The target is RsmD from Candidatus Pelagibacterales, a methyltransferase that modifies a guanine in 16S ribosomal RNA. The site combines a loop bearing an exposed phenylalanine with a helical surface that offers tyrosine, asparagine, leucines and several lysines.

The target sequence, which may be one domain of the protein, is: MKISGGLLKGKKLFFLKSQNTRPLKNIVKEGIFNVIKHSSLIDVNVKNSKILDLYSGMGTFGIECLSHQAKEVIFVEKDNLAIKYLKNNLELLKISNKIKLFEQEIDFFLKTTKEKEFNIIFLDPPFKDQIYLEHIKTIKKKGIFTNKNLFIIHRENFHENLESIINIDIVKKYGRSRIIFGHV

The starting design is a 91-residue minibinder: QPVDEAALRRLLERLLAGDASDREMARFFRRQGLSDDEVEQLREALKYMVKNGVSLSELMQMAVGYIEDDDDDDDDDDDDDDDDDDDYRRR

The predicted pose of the binder on its target:
Amino acid sequence: MKISGGLLKGKKLFFLKSQNTRPLKNIVKEGIFNVIKHSSLIDVNVKNSKILDLYSGMGTFGIECLSHQAKEVIFVEKDNLAIKYLKNNLELLKISNKIKLFEQEIDFFLKTTKEKEFNIIFLDPPFKDQIYLEHIKTIKKKGIFTNKNLFIIHRENFHENLESIINIDIVKKYGRSRIIFGHV
Amino acid sequence: QPVDEAALRRLLERLLAGDASDREMARFFRRQGLSDDEVEQLREALKYMVKNGVSLSELMQMAVGYIEDDDDDDDDDDDDDDDDDDDYRRR
């Protein structure tokens, strides 16, 4: 697993590969950043942005954002082993001063956070997880995003009622993966 | 390059017991084909993980994943990309 672009391009990461945790594939990660950089339908830049990385896992999306000069990344992750990998990678890359890590369940983070003004919100829930829709509804209620905002959601199926919750701008397919780009 | 997992397991068992030296680990990892930078990074990561109380199986996952990481995680672990109607766009 390597950082695919930006200032840290080519740096090797420690990653967790298990039946319960799947890292974001490089082709999917590269595809996401290509869409943000090149699509006329996306009006948000990674550079100087505040990023919310929900379901952070090892933080590969958020770390890539920092390589592309994001201002700050907020990671939310509850799994102890994933947190250890994330902290190790942040230390290896010497970027710990541009992040906050909330070792919490997402519901608790969303209820209690004072963080606001997110430009980009990334959700990579397990493919069985349907509760992420409620997380998006809570984010909308709290209004913790900028006027021009971007939600990026990684799924394997596209049969969920997401269109009633956010304005979908782009859907990209990478094998079985679907990446949904939208805004509120 | 495939890792000698039995030998790696024995090394990591010794690391957990406090009986593995830096020199011993470096020698082993160089034989697995790691560069000097990668050897140093893996040694430090393993020490960090031991300090944080991870299990032998978790150490094995980290080490094997790092040693065998040659960008093959982009392989097609599924060949059903026939459904490539990916031109759906926001209306």
């Amino acid at each position: 697993m390597k950082i695919s672009g930006g200032l840290l391009k080519g740096k090797k990461l420690f990653f967790l590969k298990s039946q319960n945790t799947r890292p974001l594939k490089n082709i999917v990660k590269e595809g996401i950043f290509n869409v943000i950089k090149h699509s006329s339908l996306i009006d948000v830049n990674v550079k100087n942005s505040k990023i919310l990385d929900l379901y952070s896992g090892m933080g590969t999306f958020g770390i890539e954002c920092l390589s592309h000069q994001a201002k700050e990344v907020i990671f939310v992750e509850k799994d102890n082993l994933a947190i250890k990998y994330l902290k190790n990678n942040l230390e290896l890359l010497k970027i710990s001063n541009k992040i906050k890590l909330f070792e919490q369940e997402i519901d608790f983070f969303l209820k209690t956070t004072k963080e606001k003004e997110f430009n980009i919100i990334f959700l990579d829930p397990p493919f069985k997880d349907q509760i992420y829709l409620e997380h998006i509804k809570t984010i909308k209620k709290k209004g913790i995003f900028t006027n021009k905002n971007l939600f990026i959601i990684h799924r394997e199926n596209f049969h969920e009622n997401l269109e009633s919750i956010i304005n979908i701008d782009i859907v990209k397919k990478y094998g079985r993966s679907r990446i949904i780009f939208g805004h509120v | 390059q495939p890792v000698d997992e039995a030998a790696l397991r024995r090394l990591l068992e010794r690391l957990l017991a406090g009986d593995a030296s830096d020199r011993e680990m470096a020698r082993f990892f160089r034989r697995q084909g790691l560069s000097d930078d990668e050897v140093e990074q893996l040694r430090e990561a393993l020490k960090y993980m031991v300090k944080n109380g991870v299990s032998l199986s978790e150490l094995m996952q980290m080490a094997v994943g790092y040693i065998e990481d040659d960008d093959d995680d982009d392989d097609d672990d599924d060949d059903d990309d026939d459904d490539d109607d990916d031109d759906y766009r926001r209306r």

All structures and effects on binding described here are inferred by computation, and none has been observed experimentally.

At the start, the binder's third and fourth helices form most of the interface. Binder residues Leu42, Ala45, Met62 and Tyr66 surround target Phe14, while Tyr48, Met49, Val54 and Glu58 lie along the target helix from Leu81 to Asn88. Binder Glu38 forms a salt bridge with target Lys12, and an aspartate-rich tail reaches target Met1, Lys25 and Asn26. Each step makes substitutions in the parent sequence, the best design so far, and is judged against it.

The first step changes arginine 90 to valine, and the calculation is indifferent. Arg90, near the tip of the tail, has no lasting contact with the target, and valine only grazes target Val171 in a shifted pose. The parent sequence stays as it is.

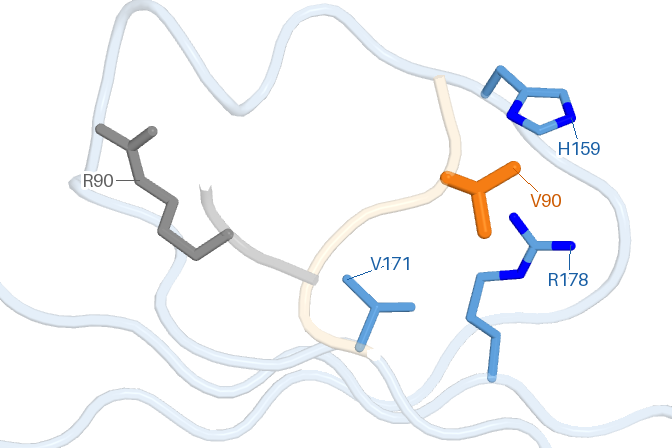
Arginine 90 to valine near target His159, Val171 and Arg178, with the old binder laid onto the new pose, the old side chain gray, the new one orange and target residues blue. Only one of the repeated predictions is pictured each time, with dashes for its possible hydrogen bonds; the text follows the consensus of the predictions, so the two can differ.

Glutamine 41 to alanine, in the third helix, is favored by the calculation. The glutamine only brushes target Lys12, Phe14 and Leu92, whereas alanine packs against Phe14 and Leu92. A small nonpolar side chain probably lets the helix settle onto this hydrophobic patch better than a long polar one does. The pose shifts and binder Met62 loses a backbone hydrogen bond to target Tyr85, yet the balance is positive, and Ala41 joins the parent sequence.

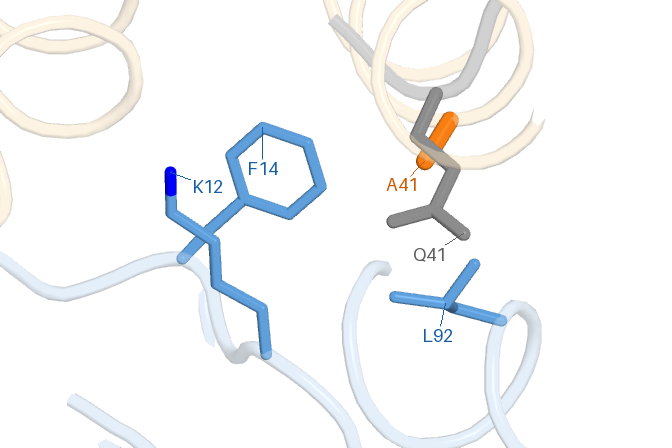
Glutamine 41 to alanine, with target Lys12, Phe14 and Leu92.

The next step pairs methionine 62 to alanine with aspartate 87 to glutamate, and the calculation strongly disfavors it. No reliable binding pose emerges. In the parent sequence, Met62 reaches from the fourth helix to target Phe14 and Tyr85, while Asp87 is a tail residue with no regular partner. Removing most of the methionine is the likelier cause, although this step cannot separate the substitutions. Both are dropped.

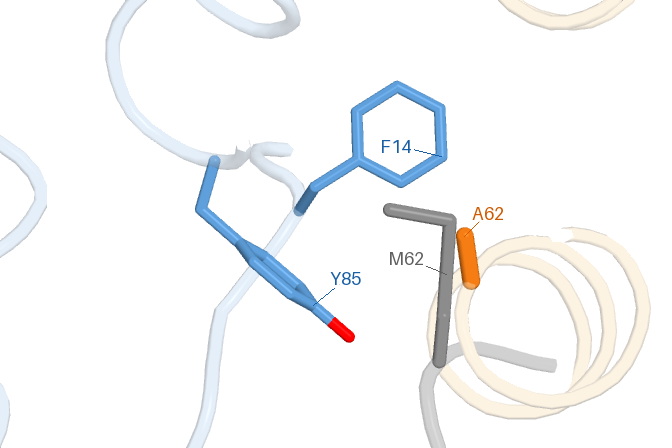
Methionine 62 to alanine, with target Phe14 and Tyr85.

Changing glutamine 61 to valine is disfavored. Gln61, also in the fourth helix, lightly touches target Leu16, Lys17, Leu81 and Tyr85; valine keeps only the faint contacts with Leu16 and Tyr85. Its shorter reach, lack of hydrogen-bonding groups and weaker preference for helices could all contribute. Glutamine stays.

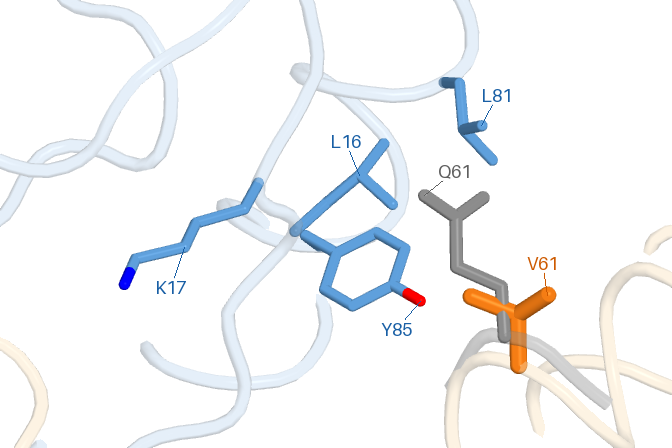
Glutamine 61 to valine, with target Leu16, Lys17, Leu81 and Tyr85.

The calculation favors tyrosine 48 to phenylalanine. In the parent sequence, this third-helix tyrosine rests on target Lys84 and Asn88. Phenylalanine keeps that packing and also meets Lys87 as the pose adjusts. A lysine is hydrocarbon for most of its length, so it makes a good surface for a ring, and removing the hydroxyl may allow a closer fit without burying a polar group. Phe48 is carried forward.

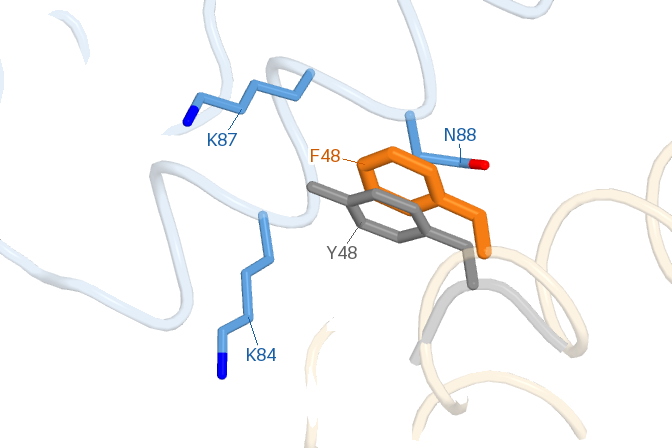
Tyrosine 48 to phenylalanine, with target Lys84, Lys87 and Asn88.

Methionine 62 to valine, together with arginine 91 to tryptophan, is heavily disfavored. The complex cannot be modelled with confidence, so there are no new contacts to read. Arg91 ends the tail and has no steady hold on the target, which directs suspicion to Met62 and its packing on target Phe14 and Tyr85. The tryptophan could also play a part, and neither substitution is kept.

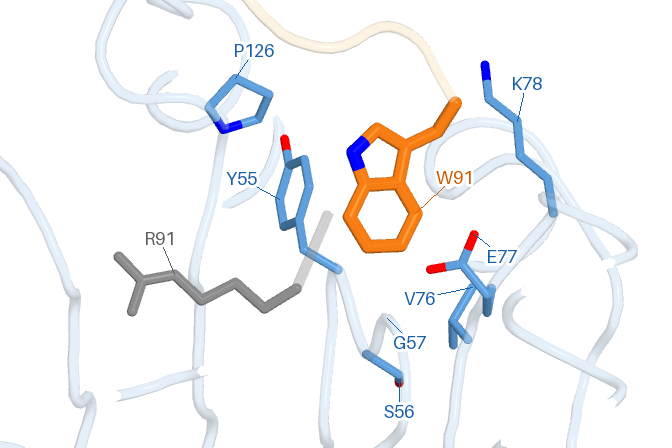
Arginine 91 to tryptophan, with the variant laid onto the earlier design's pose and target residues including Tyr55, Glu77, Lys78 and Pro126.

Glycine 65 to glutamine is neither favored nor disfavored. The glycine, in the fourth helix, makes no consistent contact. Glutamine packs on target Phe15 and hydrogen-bonds to the backbone of Lys17, and in the shifted pose binder Tyr88 meets target Ile168. These additions do not explain the flat result, a reminder that a new contact need not improve predicted binding. Gly65 remains.

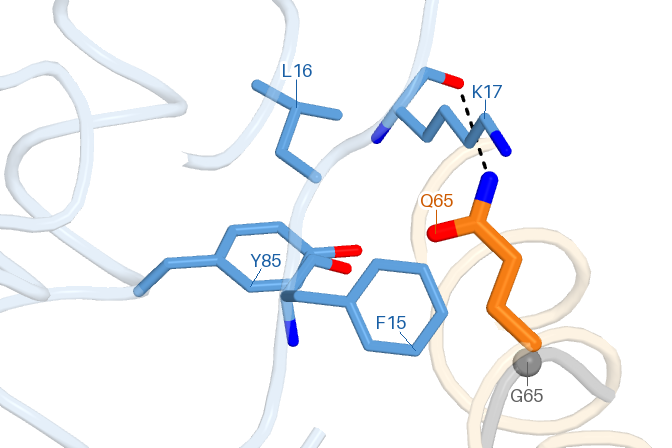
Glycine 65 to glutamine, with target Phe15, Leu16, Lys17 and Tyr85.

Substituting asparagine 52 to proline is strongly disfavored by the calculation. Asn52, at the end of the third helix, packs on target Lys84 and makes a backbone hydrogen bond with it; proline does neither. Binder Ala41 also loses target Phe14, and binder Met49 loses Lys84 and Tyr85. A new salt bridge from binder Glu58 to Lys84, and new contacts from binder Asp71 to target Met1, do not compensate. Proline has a constrained backbone and no amide hydrogen, so it probably distorts the helix end and displaces its neighbors. The asparagine is retained.

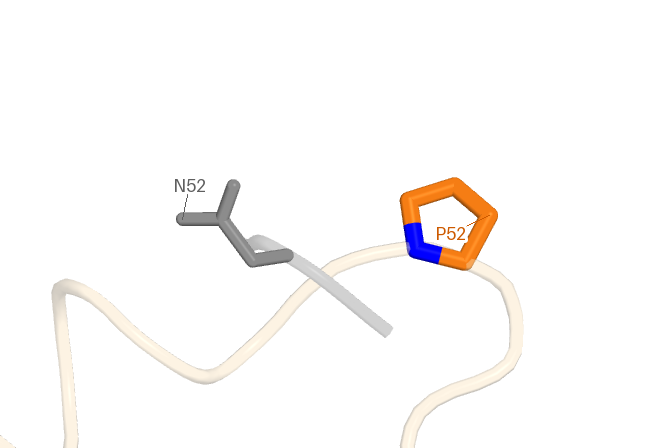
Asparagine 52 to proline, with the old binder laid onto the new pose and no target residue close enough to draw.

Tyrosine 88 to glutamate makes no appreciable difference to the calculation. The pose moves, but neither residue engages the target steadily from this tail position, so the added negative charge has no fixed partner. The parent sequence is unchanged.

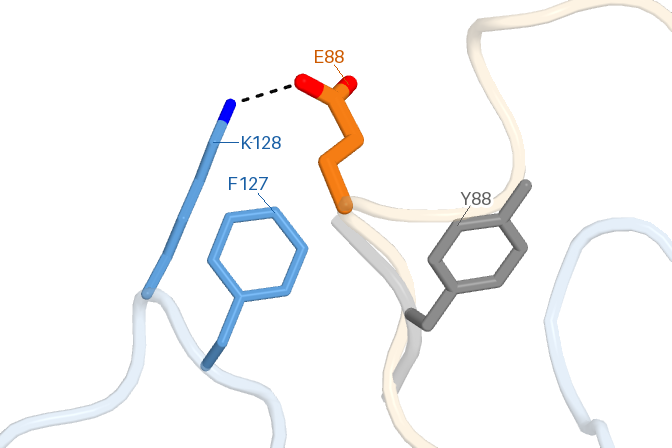
Tyrosine 88 to glutamate near target Phe127 and Lys128, with the old binder laid onto the new pose.

With aspartate 83 to glycine, the result is level with the parent sequence. Neither residue holds on to the target. Farther back along the tail, binder Asp75 gains a salt bridge with target Lys25, but an exposed ion pair on a flexible chain may be worth little. The glycine is not adopted.

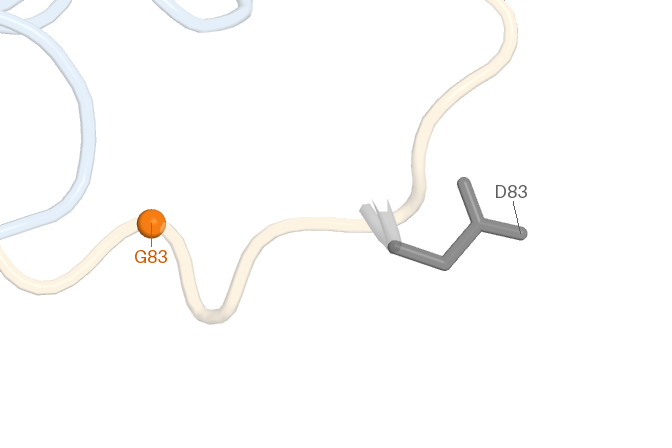
Aspartate 83 to glycine, with the old binder laid onto the new pose and no target residue within drawing range.

The calculation shows no preference about arginine 89 to glycine. This removes a long, positively charged side chain from the tail, but the position has no stable contact before or after. Arg89 stays.

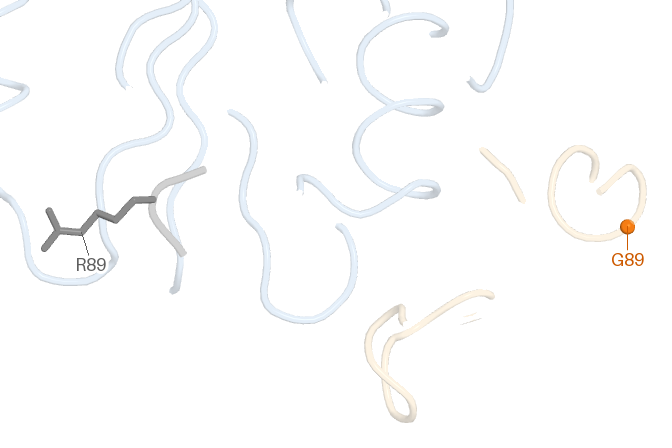
Arginine 89 to glycine, with the old binder laid onto the new pose and no target residue near enough to show.

Arginine 90 to tyrosine comes out neutral. Where the arginine has no partner, the ring packs against target Phe158, Glu163 and Ile168, away from the main site. Pinning down a mobile tail costs entropy, which may offset whatever this packing offers. The substitution is set aside.

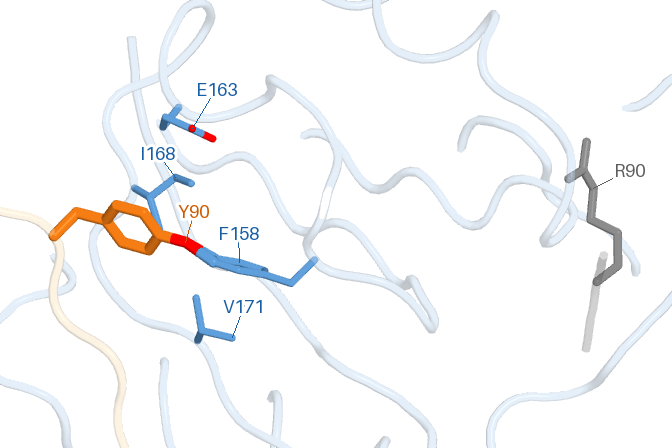
Arginine 90 to tyrosine with target Phe158, Glu163, Ile168 and Val171, the old binder being laid onto the new pose.

For aspartate 73 to glutamate, the calculation leans neither way. The substitution preserves the charge and adds one methylene group, and in this comparison neither side chain makes a persistent contact. The parent sequence keeps its aspartate.

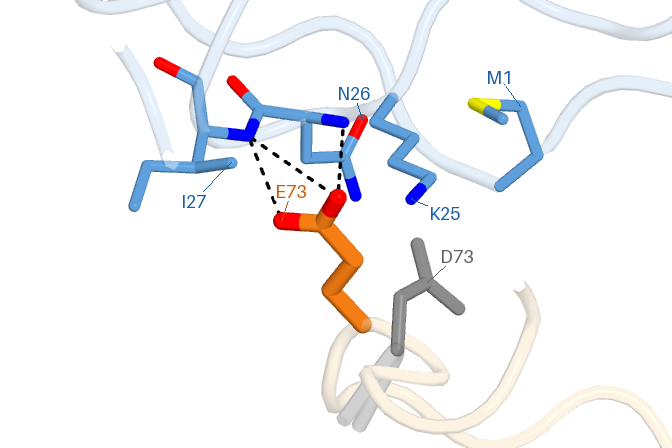
Aspartate 73 to glutamate, with target Met1, Lys25, Asn26 and Ile27.

Alanine 45 to serine, combined with arginine 90 to valine, is favored by the calculation. Ala45, in the third helix, packs on target Phe14. Serine is small enough to preserve that packing, and it adds a hydrogen bond to target Asn88. Val90 has no steady contact, and the same substitution alone was neutral in an earlier parent sequence. Serine is therefore the probable source of the gain, though it is not tested by itself. Both substitutions enter the parent sequence.

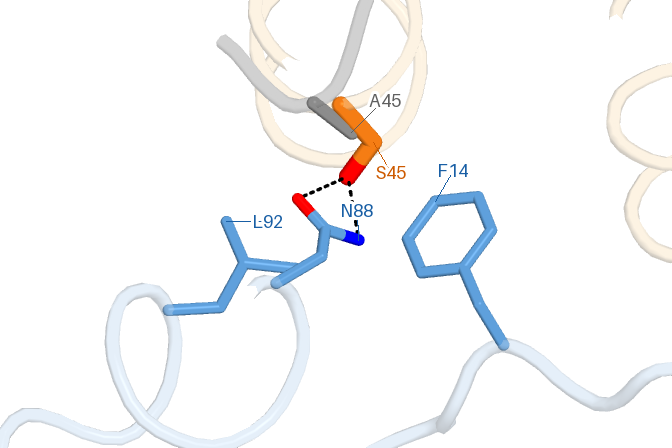
Alanine 45 to serine, with target Phe14, Asn88 and Leu92.

Methionine 62 to valine, now on its own, is sharply disfavored. Valine still contacts target Phe14 and Tyr85, but the pose shifts, with binder Phe48 losing target Lys87 and binder Met49 losing Lys84. A short side chain may reach the two rings only by pulling the helices out of place. Methionine's length would then explain why both valine and alanine fare badly in the earlier paired steps. Met62 is kept.

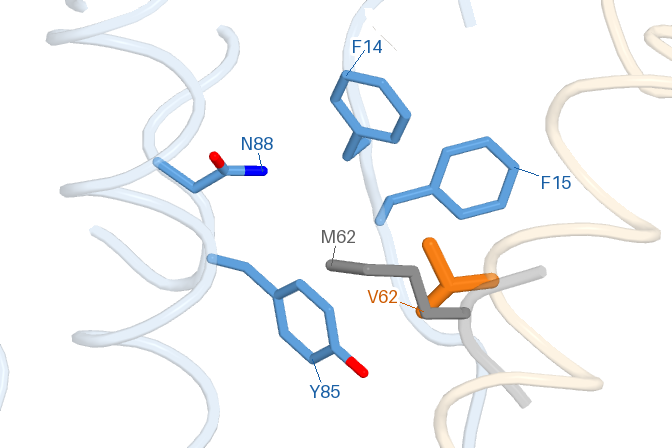
Methionine 62 to valine, with target Phe14, Phe15, Tyr85 and Asn88.

The calculation strongly disfavors alanine 41 to isoleucine with aspartate 73 to threonine. In the current parent sequence, Ala41 packs on target Phe14 and Asp73 on target Asn26. Isoleucine contacts both Phe14 and Leu92, but binder Glu38 loses its packing on target Lys12, and Thr73 makes no lasting contact. Crowding at position 41 would fit the earlier preference for alanine over glutamine, although the change in the tail may share the blame. Both substitutions are discarded.

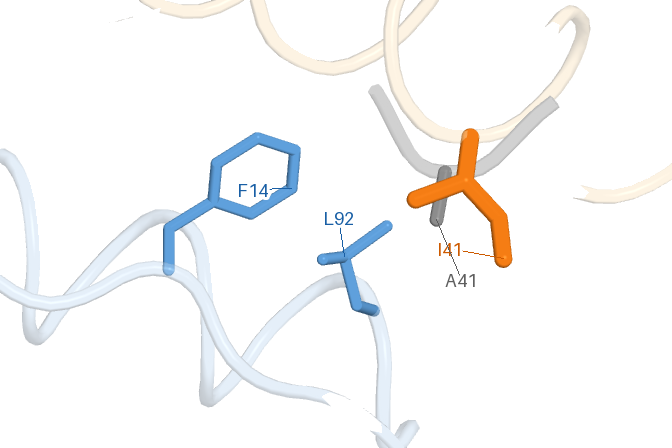
Alanine 41 to isoleucine, with target Phe14 and Leu92.

Aspartate 84 to glycine leaves the calculation essentially unmoved. Neither residue at this tail position holds the target. Binder Asp71 gains a hydrogen bond to target Asn26 as the pose shifts, with no evident benefit, and the parent sequence stands.

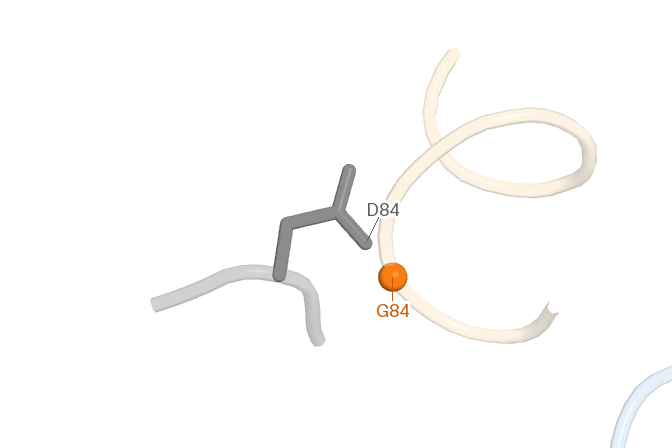
Aspartate 84 to glycine, with no target residue close enough to appear.

Glycine 65 to glutamine, tried in the updated parent sequence, is again neutral. Glutamine supplies packing on target Phe15 that glycine lacks, this time without the hydrogen bond to Lys17. There seems to be room for a side chain here but little reward for this one, and glycine remains.

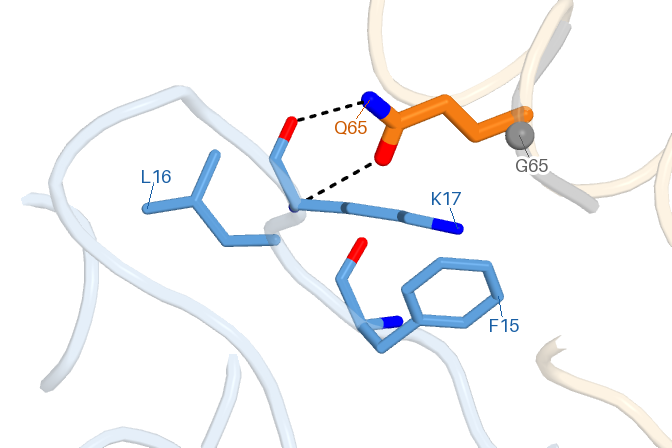
Glycine 65 to glutamine, with target Phe15, Leu16 and Lys17.

The best design overall carries glutamine 41 to alanine, alanine 45 to serine, tyrosine 48 to phenylalanine and arginine 90 to valine. The calculation favors it over the starting design by a wide margin and models its interface with confidence.

Its sequence is: QPVDEAALRRLLERLLAGDASDREMARFFRRQGLSDDEVEALRESLKFMVKNGVSLSELMQMAVGYIEDDDDDDDDDDDDDDDDDDDYRVR

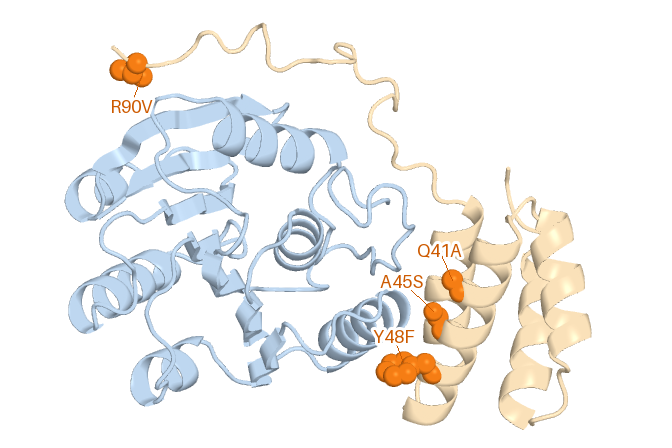
The whole final complex, with the target pale blue, the binder pale orange and side chains that differ from the start as orange spheres.

The predictions favor a binder that fits closely around target Phe14 and Tyr85. Binder Met62 spans both rings and appears to need its long, flexible, nonpolar side chain, with Leu42 and Tyr66 also packing on Phe14 and Met49 on Tyr85. Beside Phe14, small residues are preferred: alanine at 41, and probably serine at 45, where it can bond to target Asn88. Along the target helix, phenylalanine at 48 suits the surface of Lys87 and Asn88, while binder Asn52 and Val54 rest on Lys84. At the rim, binder Glu38 pairs with target Lys12, and Gln61 hydrogen-bonds to the backbone of target Lys17 in the final model.

The predictions argue against shortening Met62, placing proline at 52 or valine at 61, and, less certainly, adding bulk at 41. Glutamine at 65 and single substitutions in the tail bring no computed gain, even when they add contacts. What the calculation rewards at this site is a modest adjustment of side-chain size and polarity on the third helix, with the surrounding packing left intact.